The target is antibiotic biosynthesis monooxygenase: MYAFTQDVPIDAAFYQRIIDGLGDDVPDGLISHLAFELPDGGLRYVDVWESEAHWDRFSEERLHPVVHPLLAELLGAAPPEPPRTELSAVDHWGATGRTRPVRAAGS

The starting nanobody, numbered sequentially along its chain, is: EVQLVESGGGLVQPGRSLTLSCAASGFISRFQFLGWYRQAPGKQRELVAAIMGSYTFYADSVKGRFTISRDNAKNSIYLQMNSLRPEDTALYYCAAVTFSKEKLYWGQGTQVTVSS

All structures and effects on binding described here are computed predictions, not measurements.

## Step 1

F33W + Y55W + F99L is expected to hurt. In the starting nanobody, Phe99 lies against the target's Pro9, Ile10, Phe14 and Leu74, while Phe33 meets target Leu75 and Tyr55 covers target Pro82 and Pro83. The variant cannot be placed reliably, so its contacts are unknown. Leucine may fill the hydrophobic patch less well than a ring.

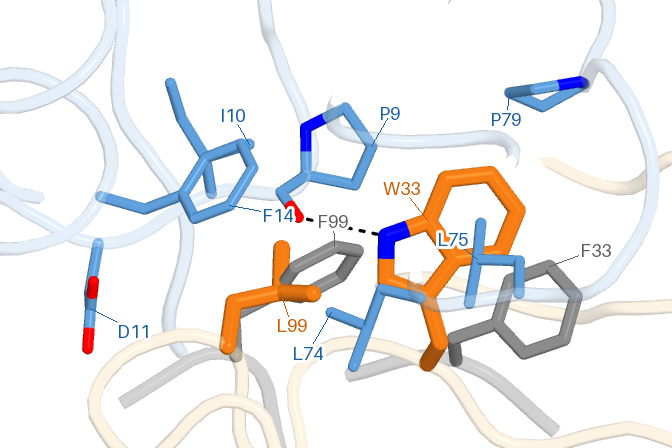
F99L and F33W near target Phe14, Leu74 and Leu75, with old side chains gray, new ones orange and target residues blue. Only one of the repeated predictions is pictured each time, with dashes for its possible hydrogen bonds; a bond that most other predictions lack is treated as absent in the text.

## Step 2

S100Y + K103W + L104Y is predicted to bind much more weakly. The backbone of binder Ser100 hydrogen-bonds to target Asp11, while Lys103 and Leu104 only graze the target around Leu74. Adding these aromatics to CDR3 leaves no dependable binding mode, perhaps through crowding.

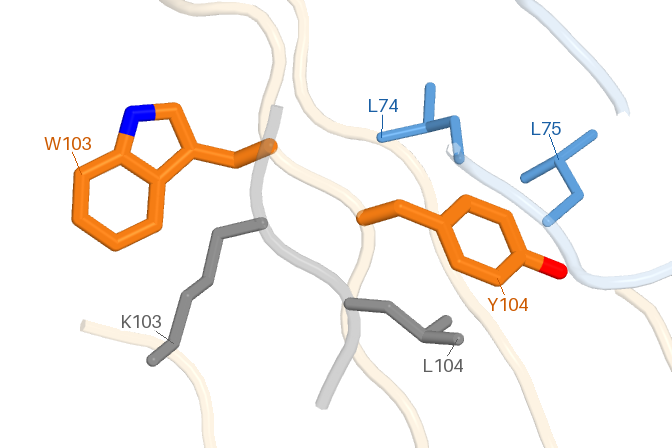
L104Y and K103W beside target Leu74 and Leu75.

## Step 3

V97I + S100V + E102R is far inferior by the score. Binder Val97 normally rests on target Leu74 and Leu75, and binder Glu102 forms a salt bridge with target Arg17. An arginine at 102 would turn that attraction into repulsion, although the variant's placement is too uncertain to confirm this.

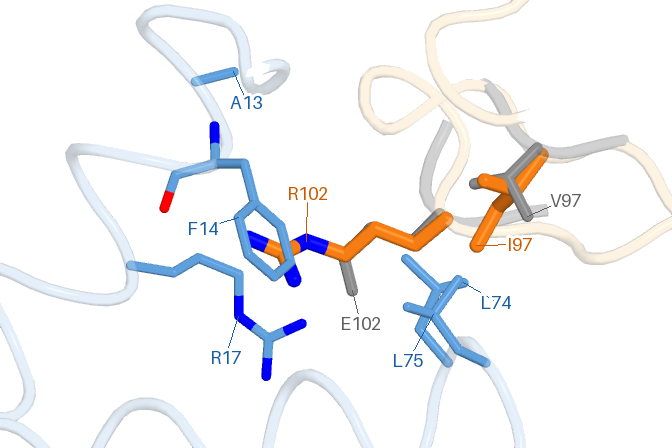
E102R and V97I overlaid on the parent's pose, near target Arg17, Leu74 and Leu75.

## Step 4

Q32N + F57Y + V97A is predicted to bind more tightly and becomes the parent sequence. Binder Tyr57 reaches target Pro79 as well as Pro80, and aromatic rings generally stack well on prolines. The shorter Asn32 and Ala97 only brush the target, and binder Glu102 loses its contact with target Phe14. Tyr57 is thus the visible gain, but its contribution is not isolated.

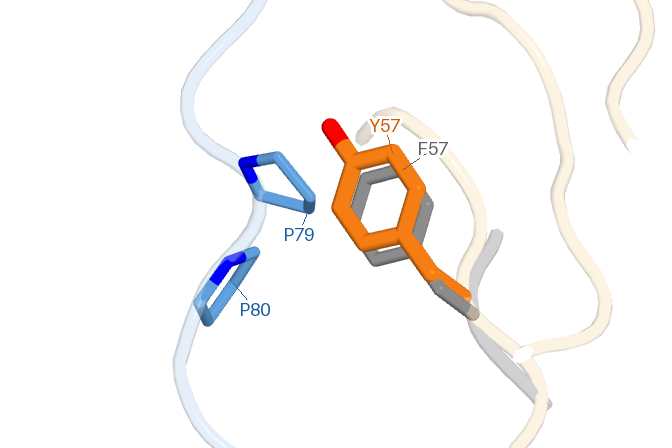
F57Y beside target Pro79 and Pro80.

## Step 5

S100G + E102M + L104I is expected to help greatly, and all three mutations join the parent sequence. Binder Met102 gives up the salt bridge but lies across the target's Phe14, Arg17, Leu70, Glu73 and Leu74, a helical surface that appears to suit a flexible, nonpolar chain.

Gly100 loses serine's side-chain hydrogen bond, yet its backbone now bonds to target Arg17 as well as Asp11, possibly because the loop can settle closer. Ile104 keeps the contact with target Leu75, and binder Asn32 gains a hydrogen bond to target Asp11.

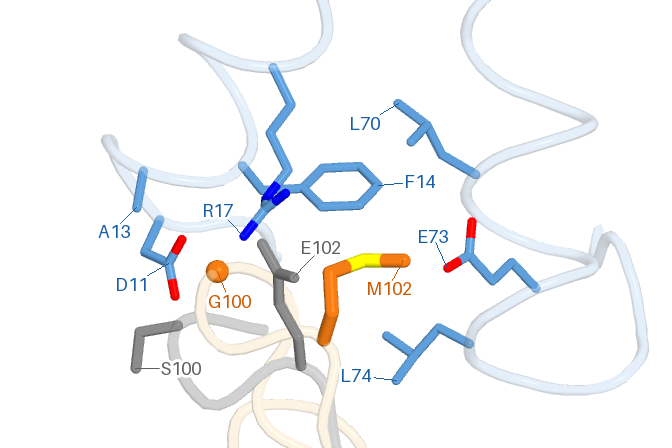
E102M and S100G with target Asp11, Phe14, Arg17, Leu70, Glu73 and Leu74.

## Step 6

S54D + Y55F + Y57F is about level by the score, so the parent sequence stays. Binder position 54 makes no lasting contact either way. Phe57 still covers target Pro79 and Pro80, while Phe55 only skims the target's prolines. Neither tyrosine hydroxyl seems essential.

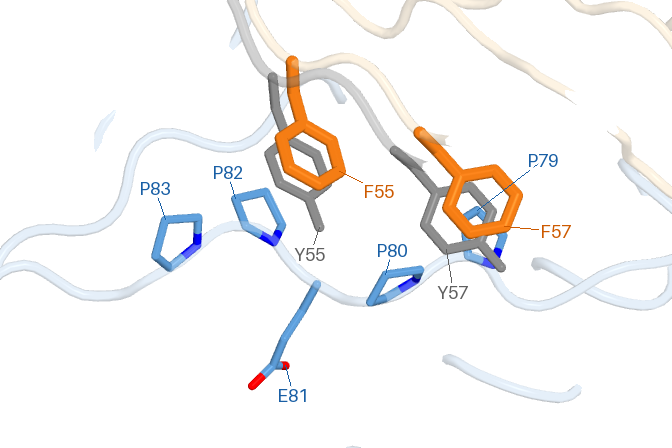
Y55F and Y57F along the target loop from Pro79 to Pro83.

## Step 7

F33L + Y57L + F99T is expected to hurt badly. In the parent sequence, Phe99 now touches target Leu71 and Leu75 on top of its original partners. Small, polar threonine is unlikely to fill that space, but the binder loses two other rings as well, and no trustworthy complex emerges.

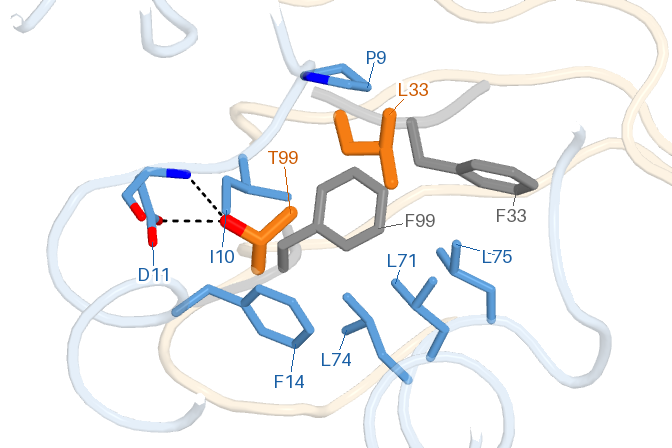
F99T and F33L near target Ile10, Phe14, Leu71 and Leu75.

## Step 8

With Y55F + Y57G + G100A, predicted binding is much weaker. Binder Phe55 spreads along target residues 80 to 83, but Gly57 has no ring to lay on the prolines. Ala100 loses the backbone bonds to target Asp11 and Arg17. Nearby, binder Asn32 loses its hydrogen bond and Met102 leaves target Arg17 and Leu70, suggesting that even a methyl group may disturb CDR3.

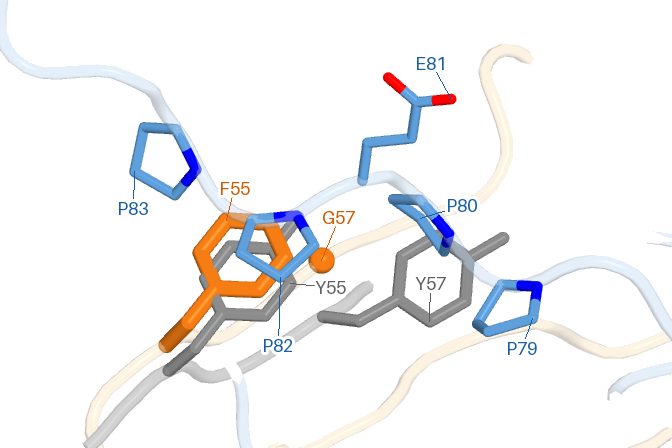
Y55F and Y57G beside target Pro79, Pro80, Pro82 and Pro83.

## Step 9

A97L + F99Y + G100L comes out far inferior by the score. The model finds no convincing arrangement to replace the parent's CDR3 contacts. Tyrosine would bring a hydroxyl into the target's hydrophobic patch, and the leucines add bulk on either side, so any of the three could be responsible.

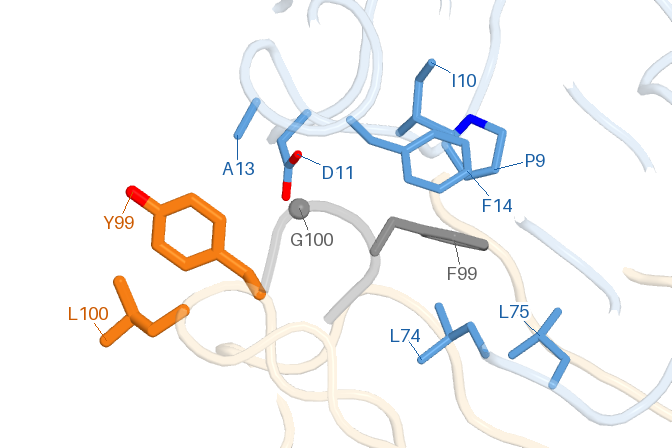
F99Y and G100L overlaid on the parent's pose, near target Asp11, Phe14 and Leu74.

## Step 10

M52T + Y57F + G100Y is predicted to bind far more weakly. Binder Met52 ordinarily spans target Pro9 and Pro79, and the variant's contacts are unresolved. Since Y57F is tolerated in step 6, the shorter Thr52 or the bulky Tyr100 is the likelier cause.

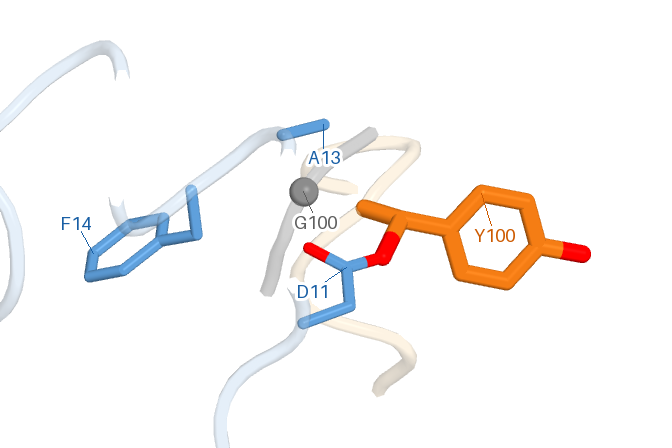
G100Y near target Asp11, Ala13 and Phe14.

## Step 11

N32Q + F33Y + G100S is expected to hurt. Binder Tyr33 still meets target Leu75, but Gln32 loses the hydrogen bond to target Asp11. Ser100 bonds to that aspartate and no longer to target Arg17. Binder Phe99 also slips off target Leu71, and Met102 off target Leu70 and Glu73, as though the loop sits less snugly.

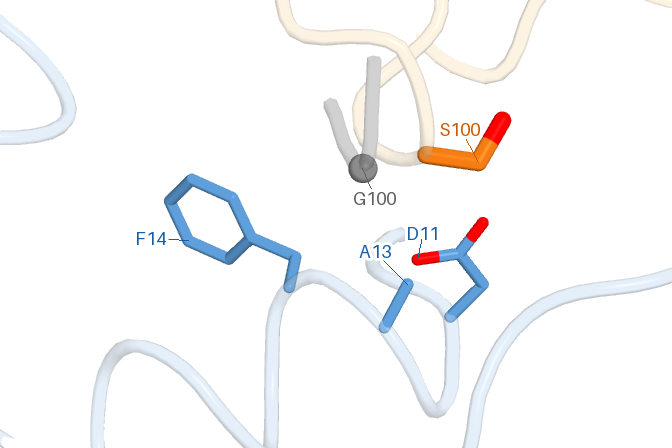
G100S beside target Asp11, Ala13 and Phe14.

## Step 12

For N32T + Y57Q + F99W, the score is far inferior. No reliable pose shows what becomes of the contacts. Tryptophan may be too large for the space that binder Phe99 fills, while the other mutations put the bond to target Asp11 and the proline stacking at risk.

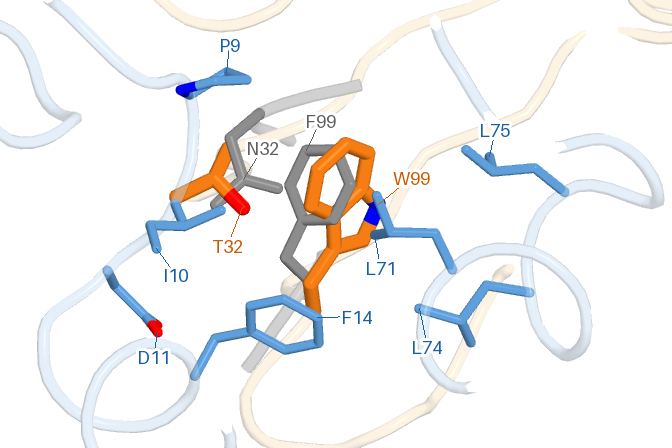
F99W and N32T near target Pro9, Asp11, Phe14 and Leu74.

## Step 13

Y55W + F99M + I104F is predicted to bind much more weakly. Of the phenylalanine's partners, binder Met99 keeps only target Ile10 and Leu74, and Trp55 loses target Pro83. Binder Phe104 adds target Leu74 and Tyr37 now packs against target Leu75, but these gains apparently cannot make up for the losses.

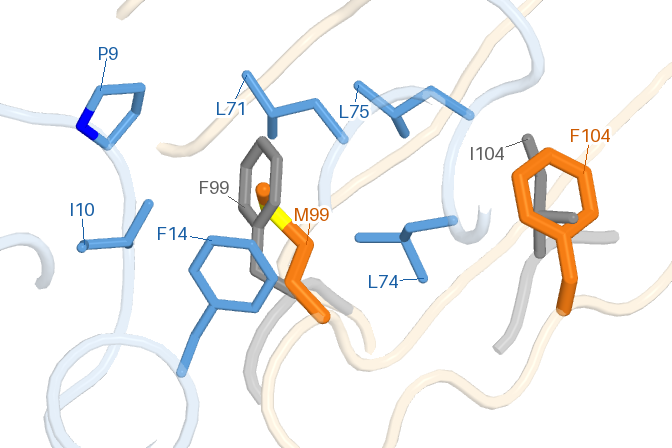
F99M and I104F with target Ile10, Phe14, Leu74 and Leu75.

## Step 14

N32D + Y57W + F99V is expected to hurt considerably. The binder has no well-defined position, so only chemistry offers an explanation. Asp32 would put a negative charge beside target Asp11, where asparagine makes a hydrogen bond, and Val99 lacks the reach of phenylalanine.

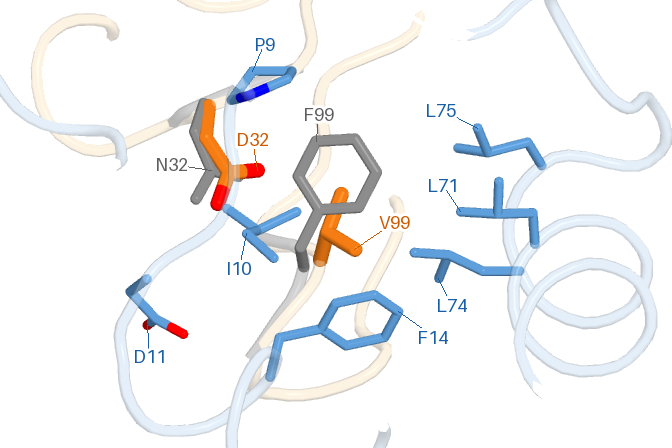
F99V and N32D near target Ile10, Asp11 and Phe14.

## Step 15

Y55S + T98N + G100S is far inferior by the score. Binder Ser55 gives up most of the tyrosine's contact with target Pro82 and Pro83, and Asn98 loses an already marginal touch. Ser100 bonds to target Asp11 but lacks glycine's backbone bonds. As in step 11, binder residue 32 lets go of target Asp11, and Phe99 of target Leu71.

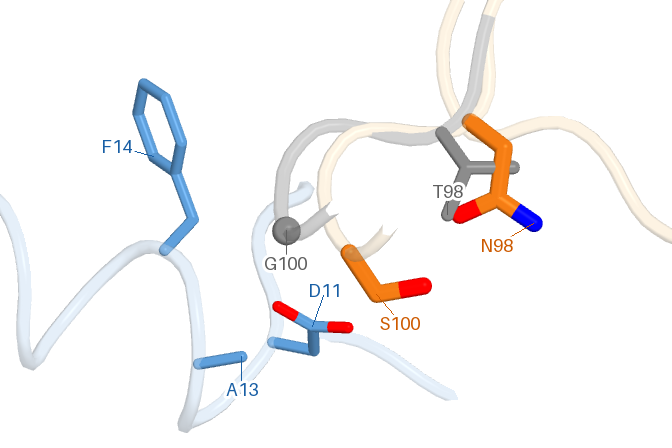
G100S and T98N beside target Asp11, Ala13 and Phe14.

## Step 16

M52L + G100H + M102Y gives much weaker predicted binding. Binder Tyr102 hydrogen-bonds to target Glu73 and the backbone of target Leu70, and His100 bonds to target Asp11. However, the bonds from binder Asn32 and the backbone at 100 disappear, and Leu52 misses target Pro79. New hydrogen bonds do not necessarily repay those they displace.

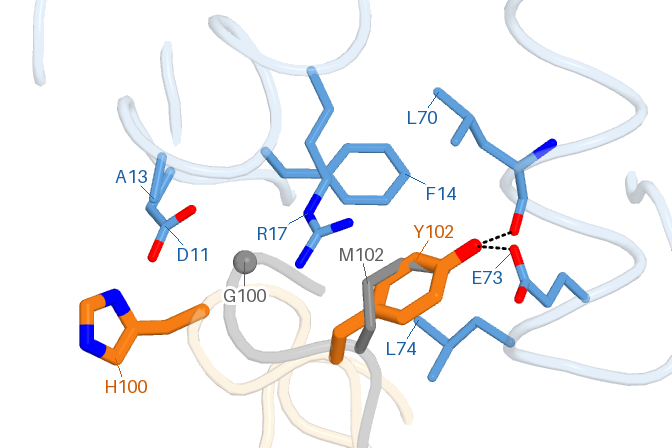
M102Y and G100H with target Asp11, Arg17, Leu70 and Glu73.

## Step 17

Y57D + G100K + I104E is expected to hurt severely. Carboxylates replace side chains that cover the target's nonpolar Pro79, Pro80 and Leu75, and burying charge is costly. Binder Lys100 could in principle pair with target Asp11, but no credible pose supports that.

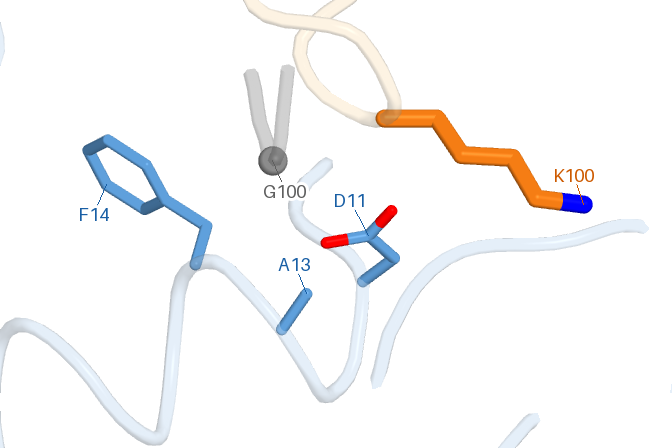
G100K near target Asp11, Ala13 and Phe14.

## Step 18

M52E + T56I + G100S is predicted to bind far more weakly. Binder Glu52 keeps target Pro79 but loses Pro9, and position 56 makes no stable contact. Ser100 again lacks the backbone bonds, and binder Asn32 shifts from target Asp11 to the backbone of Pro9. Binder Met102 loses target Leu70 and Phe99 loses target Leu71, the latter recurring in every G100S variant.

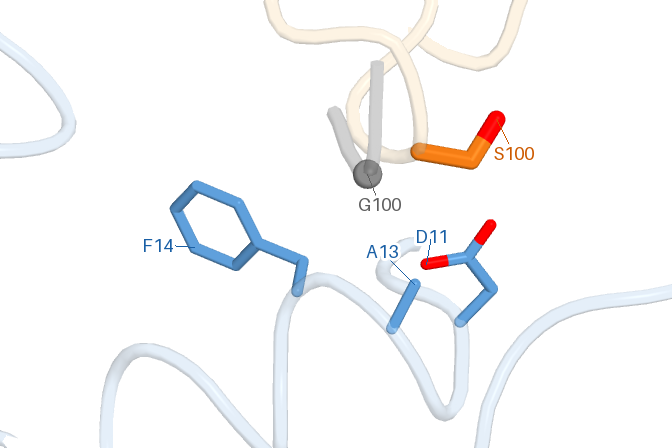
G100S with target Asp11, Ala13 and Phe14.

## Step 19

F33K + Y55N + F99W proves far inferior by the score. Polar side chains replace the rings that meet target Leu75, Pro82 and Pro83, and tryptophan may again overfill the hydrophobic patch. With the variant's placement uncertain, contacts cannot settle the cause.

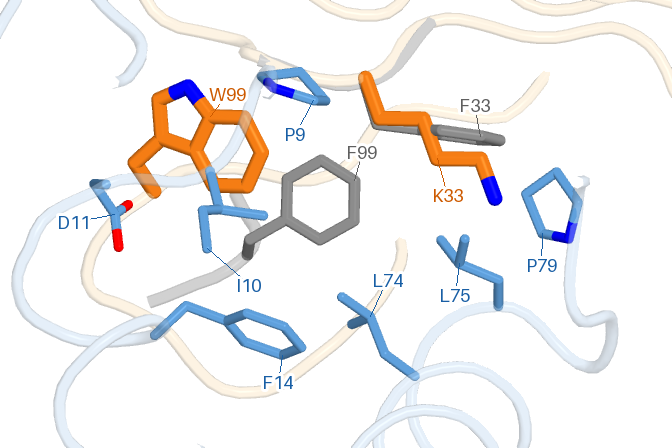
F99W and F33K overlaid on the parent's pose, near target Phe14, Leu74 and Leu75.

## What the predictions favor

The best design is the parent sequence from step 5, Q32N + F57Y + V97A + S100G + E102M + L104I. Its interface is confidently modelled, and it is predicted to bind much more tightly than the start.

Its sequence is: EVQLVESGGGLVQPGRSLTLSCAASGFISRFNFLGWYRQAPGKQRELVAAIMGSYTYYADSVKGRFTISRDNAKNSIYLQMNSLRPEDTALYYCAAATFGKMKIYWGQGTQVTVSS

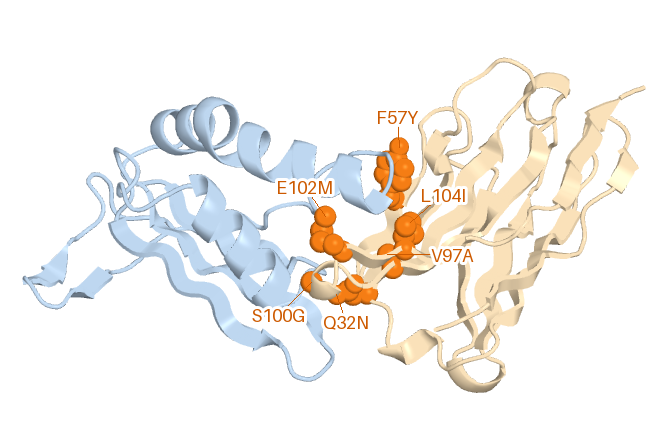
The final complex, with the target pale blue, the binder pale orange and side chains that differ from the start as orange spheres.

The predictions favor a hydrophobic CDR3 against the target's helices. Binder Phe99 sits at the center, among target Pro9, Ile10, Phe14, Leu71, Leu74 and Leu75, with flexible Met102 extending the contact. Binder Phe33 and Ile104 cover target Leu75, whose backbone hydrogen-bonds to framework Tyr37. At the polar edge, the preference is for binder Gly100, bonding through its backbone to target Asp11 and Arg17, and for neutral Asn32 beside it.

The target's prolines appear to want aromatic rings at binder positions 55 and 57, either tyrosine or phenylalanine, backed by the binder's nonpolar Leu47 and Met52.

Because mutations come in groups, these preferences are inferences. Still, every variant that replaces Phe99 or Gly100 fares worse, so the predictions favor keeping both. They also argue against stripping the rings from CDR2 or placing charges against the target's leucines and prolines.